# A nanobody against 3-hydroxybutyryl-CoA dehydratase

The target was 3-hydroxybutyryl-CoA dehydratase from Negativicutes: MKEISKGDVFILPAKNVTQAMINHYADAAEDHNPLHIDPEFAKTTRFGGTIAHGMLSVAFIQELMIRTFGRVWLENGVIEVSFMAPVRPGEVITTEAKVTKAVPAEGQGDKLQIRMQVVCLNGKKEKVIKGTTEVIVS

The starting binder was a 117-residue nanobody (VHH): QVQLQESGGGLVEAGGSLRLSCLGSGLTSIFYKMGWFRQAPGKEREFVASIRLRSGSTNYADSVKGRFTISRDNAKNTVYLQMSSLKPEDTAVYYCAGSARGGVRVWGQGTQVTVSS

Predicted starting complex, target first:
Amino acid sequence: MKEISKGDVFILPAKNVTQAMINHYADAAEDHNPLHIDPEFAKTTRFGGTIAHGMLSVAFIQELMIRTFGRVWLENGVIEVSFMAPVRPGEVITTEAKVTKAVPAEGQGDKLQIRMQVVCLNGKKEKVIKGTTEVIVS
Amino acid sequence: QVQLQESGGGLVEAGGSLRLSCLGSGLTSIFYKMGWFRQAPGKEREFVASIRLRSGSTNYADSVKGRFTISRDNAKNTVYLQMSSLKPEDTAVYYCAGSARGGVRVWGQGTQVTVSS
């Protein structure tokens, strides 16, 4: 794994969020709330149409973390996030992570505690989700 | 537009009551636990109360036991924090949080509670 330092930036290639992607996520997550998958129902809500699951955006963050840290992320990674805005079909979402802390893990000698600030942005550069990730690596 | 949305904060006199609400718009029951945390100026965010959504089991910080009650309405995707006998020390921004599998925690935006003496 590459040496990681405070200030390093990692970017997930843009995701084109389509209704098909949302429907596929609904099947995988077993979450078929009609707000996400039923356009006629969703038109009656304050959103005026379907929106992606909030956890789909978390999945983009998870993907970036897995690409960066591999199996170690699955073993001990944690994510804390706030949802800032809904994601609608047709939006293009980018995911960015910046290392804010890379220090020896307390009580674990040769391991590093890595903390990152993460964000997903839409095509207008507006935040749809923001938060932090943390992982302990060797 | 946020997926966890707090409301009910405000200014209240000591000894008074407030009820906070946390709406999980667009979220299904992916959380096994939801709760409230608070952060006073210059302090770290601290645990206040939690409820396990399937069992209804609750947990409280010692500083709020007997004064605060957490409850849920699963049909409305809403969690409540009933705060009574409020003290100036309860002044903080109160955050709703949900915990999901995979080490995931989701935070709301926070609502200000100010208790005047």

The site combined target strands (V78 to F83), helical residues (M55, V58, Q62) and nearby loops. Every structure and every effect on binding came from computational prediction, not measurement. Numbering ran sequentially along each chain, with no antibody scheme.

At the start, the binder's CDR3 loop lay alongside a target strand, joined to it by backbone hydrogen bonds: G103 to target I79, R105 to target I79 and V81, and the adjoining framework residue W107 to target V81. W107 also hydrogen-bonded to target E80 and S82. Binder V104 rested against target V58, V106 against target V81 and F83, and Q3 against target F83. In the CDR1 loop, I30 met target M55.

Each candidate was built on the best design so far, the baseline, and compared with it. All mutations were in the binder.

## CDR1 and the target's acidic loop

L27V, placed in the starting design, seemed inconsequential for predicted binding. The leucine had only grazed target F83, and the shorter valine made no lasting contact, so there was probably little to lose. L27 stayed.

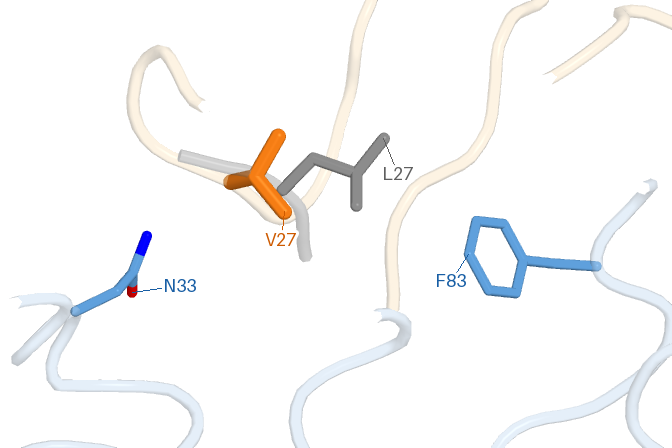
L27V near target N33 and F83, with the old side chain gray, the new one orange and target residues blue, as in all close-ups. Dashes in these pictures mark polar contacts in a single prediction; the description keeps to bonds found in a majority of the models.

With T28D and S29P, the binder was predicted to bind more readily. Neither original residue had held a contact, whereas D28 brushed target D31 and P29 brushed target E30. Such light touches, one between two acids, hardly explained the gain. Proline restricts the backbone and may have helped shape CDR1, but the two contributions were not separated here. Both mutations entered the baseline.

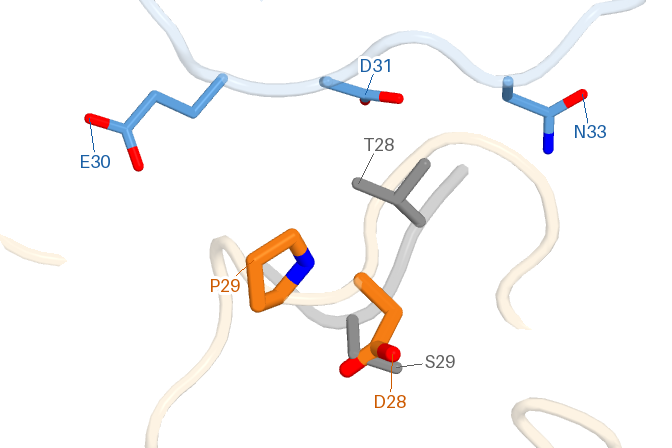
T28D and S29P beside target E30, D31 and N33.

When I30Y and G103V were introduced, predicted binding declined. Y30 lost the isoleucine's contact with target M55, while V103 kept the backbone bond to target I79 and added packing against target V78. The bulky ring, the stiffer valine or both could have been responsible, and neither was kept. An added contact did not guarantee a better design.

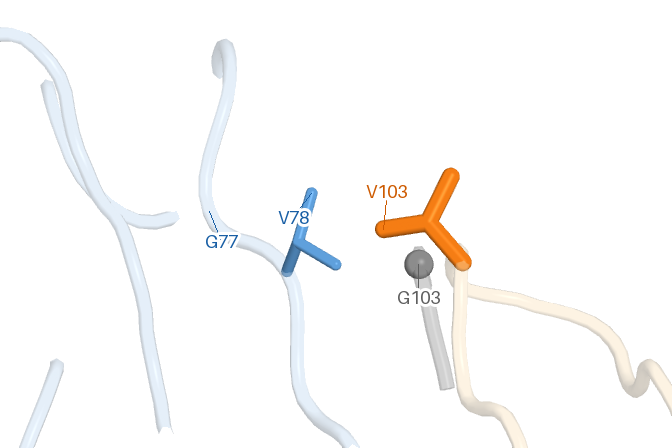
G103V beside target G77 and V78.

## CDR3 along the target strand

The candidate carrying G102Q and R105P was predicted to perform far worse than the baseline. G102 had lightly touched target Q62 and G77, and R105 had paired with target I79 and V81. The mutated binder could not be placed reliably and was dropped. Proline lacks the amide hydrogen that strand pairing uses, making it a plausible cause, although G102Q may also have contributed.

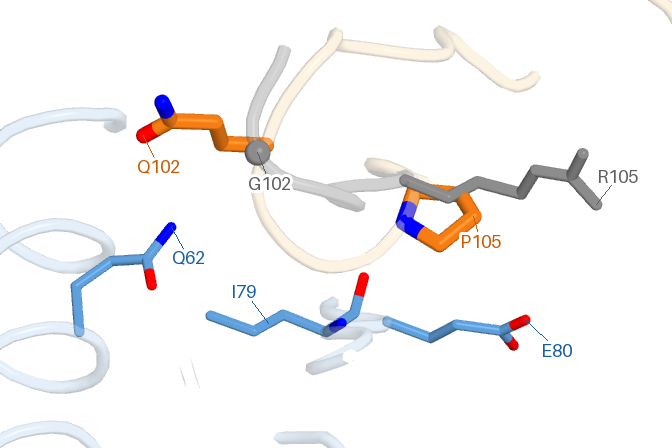
G102Q and R105P laid onto the earlier design's pose, with target Q62, I79 and E80.

G102L with V104S appeared strongly unfavorable to predicted binding. V104 had nestled against target V58 and I79, a nonpolar patch ill suited to a small, polar serine. Leucine at 102 also put bulk where glycine had skimmed target Q62 and G77. With no trustworthy pose, either explanation remained an inference, and the baseline stood.

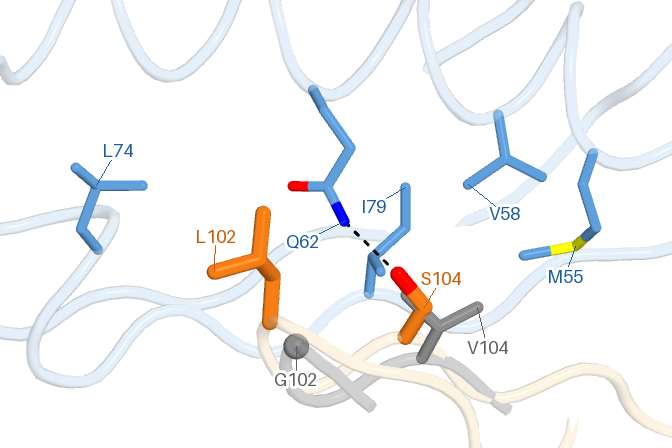
V104S and G102L among target M55, V58, Q62, L74 and I79.

## CDR1 beside target M55

Given I30S alone, the binder was expected to bind more readily. Isoleucine had packed against target M55, while serine only just reached it, so the contacts at this position did not explain the improvement. A smaller residue may have let its neighbors settle closer to the target. I30S was carried forward.

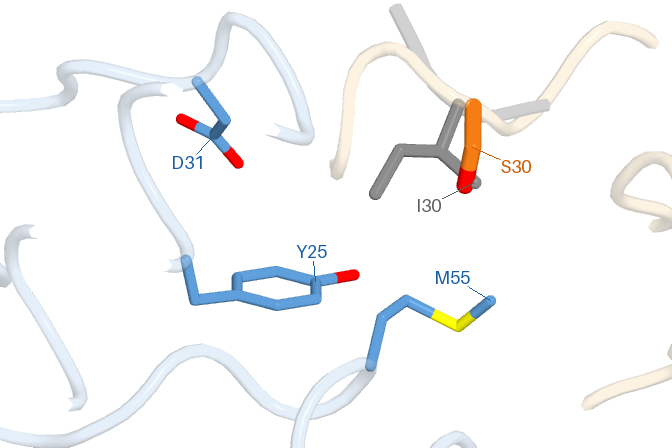
I30S near target Y25, D31 and M55.

When D28T restored the original threonine, modelled binding declined. In this baseline, D28 lay against target M55 and close to the like-charged target D31, whereas T28 held no stable contact. Two nearby acids would normally repel, yet this single mutation showed that aspartate was preferred. Its fit against M55 may have outweighed the charge penalty, and D28 stayed.

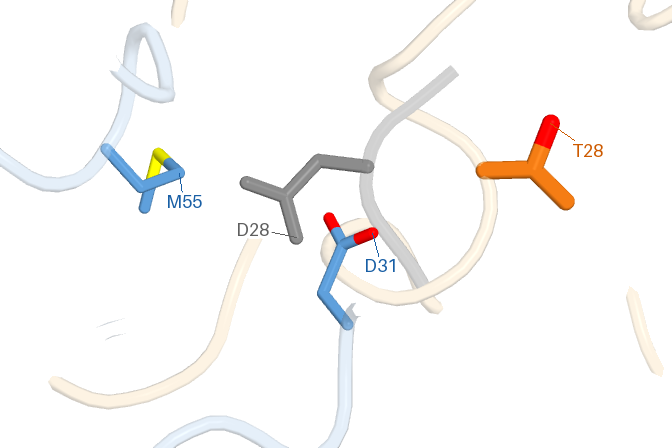
D28T beside target D31 and M55.

## Across both loops, from helix to strand

The S30D and R105K candidate performed on par with the baseline in the predictions. D30 gave up the faint touch on target M55. K105 preserved the backbone bonds to target I79 and V81 and leaned on target E80, a reasonable neighbor for lysine. The pose shifted: binder V2 met target M84 and A85, binder L27 met target I51, and binder D28 was no longer close to target D31. The rearrangement brought no clear net benefit and was not adopted.

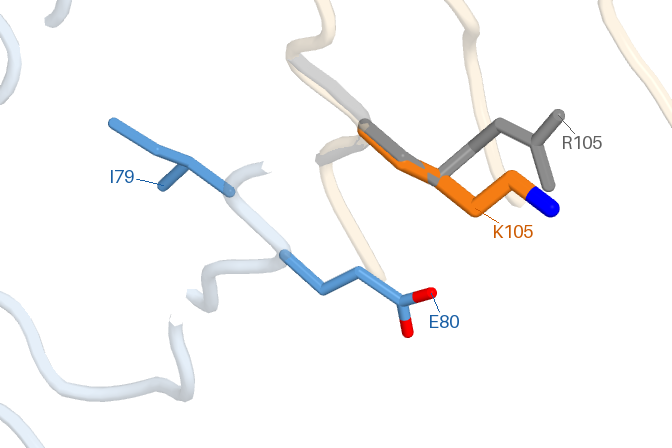
R105K beside target I79 and E80.

D28F together with V106F looked highly unfavorable to computed binding. V106 had contacted target F83, and the larger F106 reached target M55, V58 and V81 as well. F28, however, lost the aspartate's contacts. That loss, or crowding by the ring at 106, may have outweighed the wider hydrophobic contact. Both mutations were discarded.

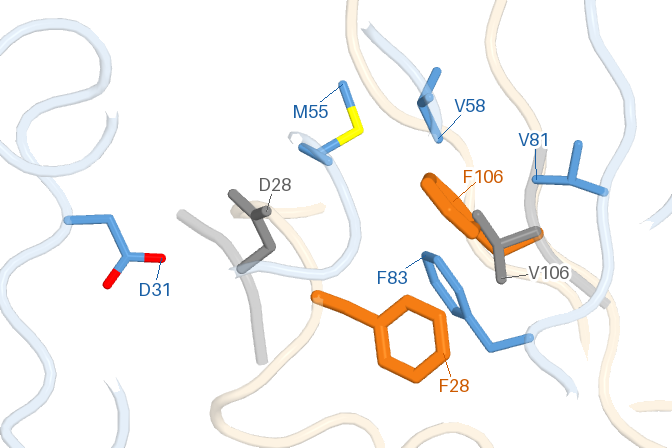
V106F and D28F with target D31, M55, V58, V81 and F83.

With V104A and R105L, the binder was predicted to bind far less readily, and no dependable pose emerged. Alanine was probably too short to fill the valine's place against target V58 and I79. Leucine could in principle have kept the backbone bonds at 105, but it removed a positive charge near target E80. The effects could not be separated, and the baseline was unchanged.

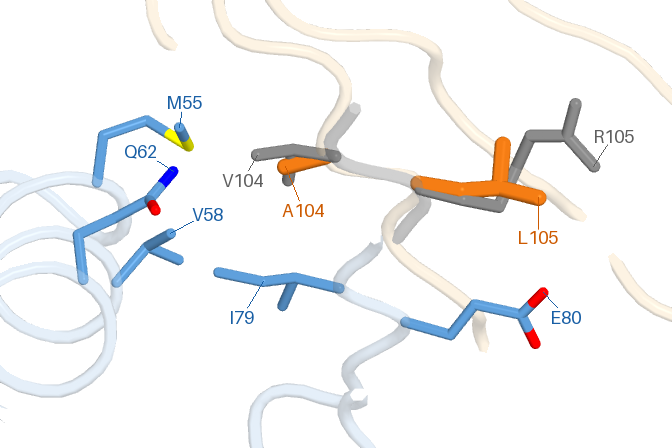
R105L and V104A with target M55, V58, Q62, I79 and E80.

## CDR3 beside target V78

When G103I was introduced alone, predicted binding fell sharply. Glycine had bonded through its backbone to target I79, but the isoleucine candidate had no reliable placement and was rejected. Isoleucine branches at its β-carbon, right beside the backbone, and may have crowded the strand pairing. The valine tried there earlier shared that shape.

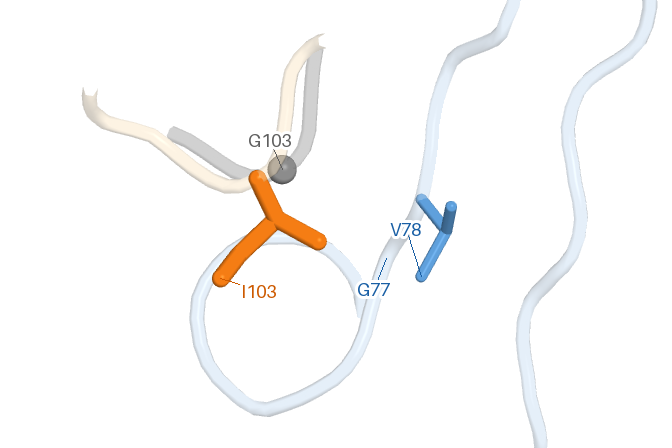
G103I beside target G77 and V78.

The G26L and G103Q candidate was predicted to outperform the baseline. Q103 retained the backbone bond to target I79 and packed against target V78, while binder Q1 gained a contact with target P86. Position 26 had no persistent contact before or after. Glutamine, unbranched near the backbone, may have reached V78 without crowding. Still, valine had made the same contact, and an indirect effect of L26 could not be excluded. The pair joined the baseline.

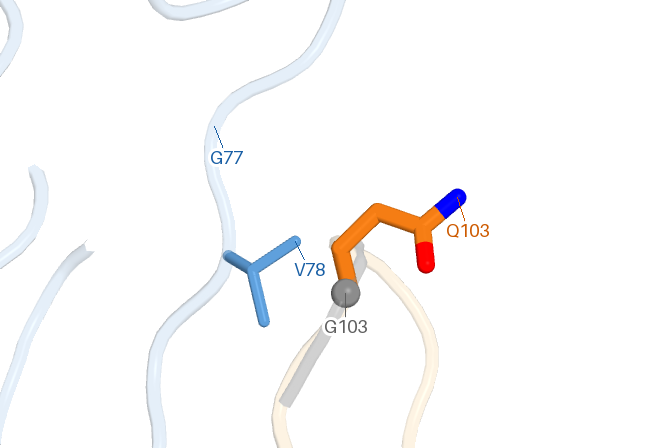
G103Q beside target G77 and V78.

## Around target E80 and the helical face

D28F and R105E, placed in this baseline, seemed unfavorable to predicted binding. This time F28 lay against target G54, M55 and F83. E105 kept the strand pairing but set an acid against target E80, where repulsion was plausible. The pose moved, bringing binder V2 onto target F47, A85 and P86, while binder Q1 left P86 and binder W107 lost its hydrogen bond to E80. Either mutation could have driven the decline, and neither was retained.

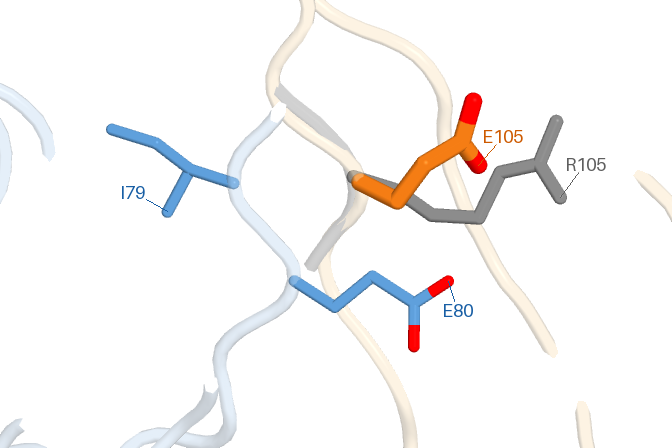
R105E beside target I79 and E80.

Carrying A100K, the binder was expected to bind much less readily. Alanine had only skimmed target M55, whereas lysine pressed against it. Binder W107 gained packing on target E80, and binder Q1 lost target P86. A long, charged side chain probably suited the nonpolar methionine surface poorly, and A100 stayed.

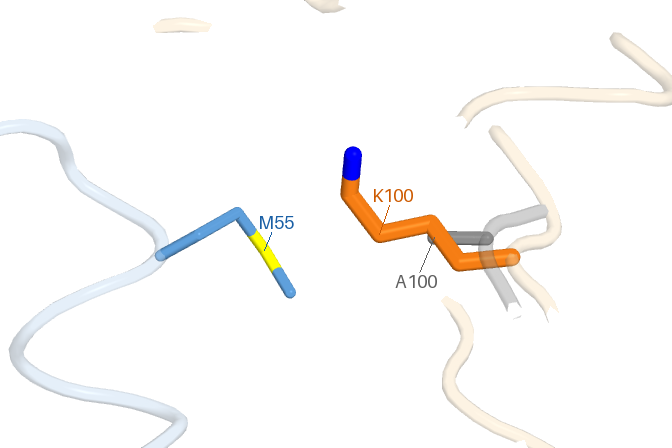
A100K beside target M55.

When D28N and V104H were introduced, computed binding dropped steeply, leaving no credible pose. Asparagine removed the charge from a residue that had rested on target M55, and histidine put a larger, polar ring where valine had fitted target V58 and I79. The result echoed the other replacements of V104, although each came with a second mutation. The baseline held.

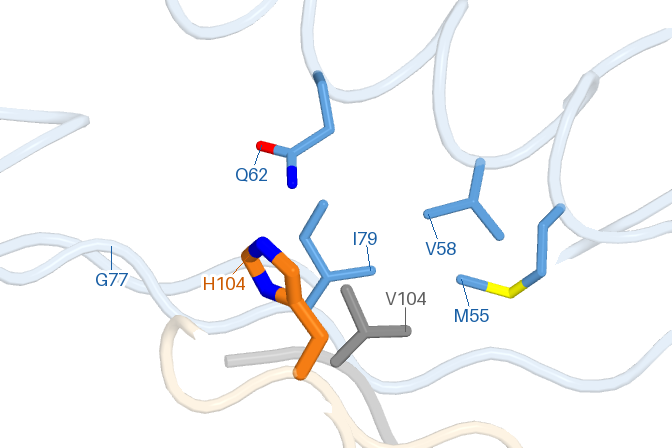
V104H among target M55, V58, Q62, G77 and I79.

The Y32I and Q103G candidate was predicted to perform worse than the baseline. Position 32 made no steady contact with either side chain. G103 kept the bond to target I79 but gave up target V78. Binder V104 also lost target I79 and binder Q1 lost target P86, while binder V2 gained target F47, I51 and P86. This was consistent with a useful role for Q103, though Y32I might have altered CDR1. Neither mutation was kept.

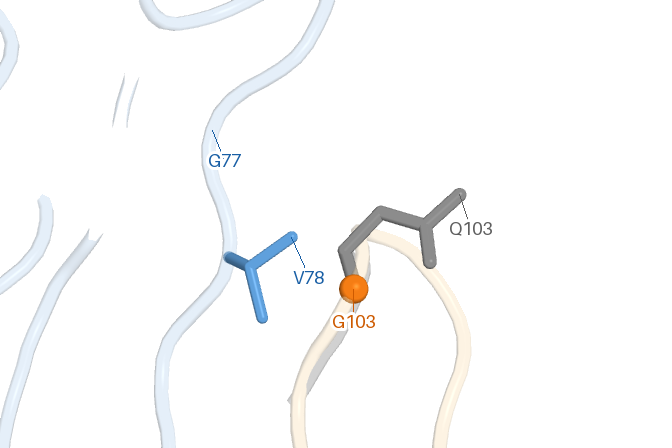
Q103G beside target G77 and V78.

## The whole interface

The best design carried G26L, T28D, S29P, I30S and G103Q. It had a confidently modelled interface and was predicted to bind far better than the start.

Its sequence was: QVQLQESGGGLVEAGGSLRLSCLGSLLDPSFYKMGWFRQAPGKEREFVASIRLRSGSTNYADSVKGRFTISRDNAKNTVYLQMSSLKPEDTAVYYCAGSARGQVRVWGQGTQVTVSS

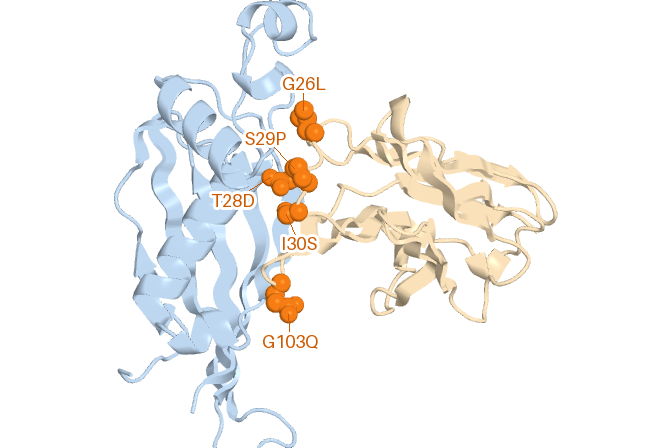
The final complex, with the target pale blue, the binder pale orange and side chains that differ from the start as orange spheres.

The predictions favored a binder whose residues 103, 105 and 107 paired through their backbones with target I79 and V81. Along that stretch, the best design used glutamine at 103 against target V78, compact hydrophobic valines at 104 and 106 against target V58, I79 and F83, and tryptophan at 107 bonded to target E80. Position 105 appeared to suit a long, basic side chain, arginine or lysine.

Near target M55 and D31, they favored aspartate at binder position 28, accompanied by proline at 29, and small residues at 30 and 100. In the final design, binder F31 also packed against target M55, the backbone of binder G102 bonded to target Q62, and binder Q1 and Q3 rested on target P86 and F83, respectively.

The clearest things to avoid, each predicted to weaken binding on its own, were isoleucine at 103, lysine at 100 and, less severely, threonine at 28. On the less certain evidence of paired mutations, the predictions also disfavored replacing G102 or V104, putting proline, leucine or glutamate at 105, and placing phenylalanine at 28 or 106.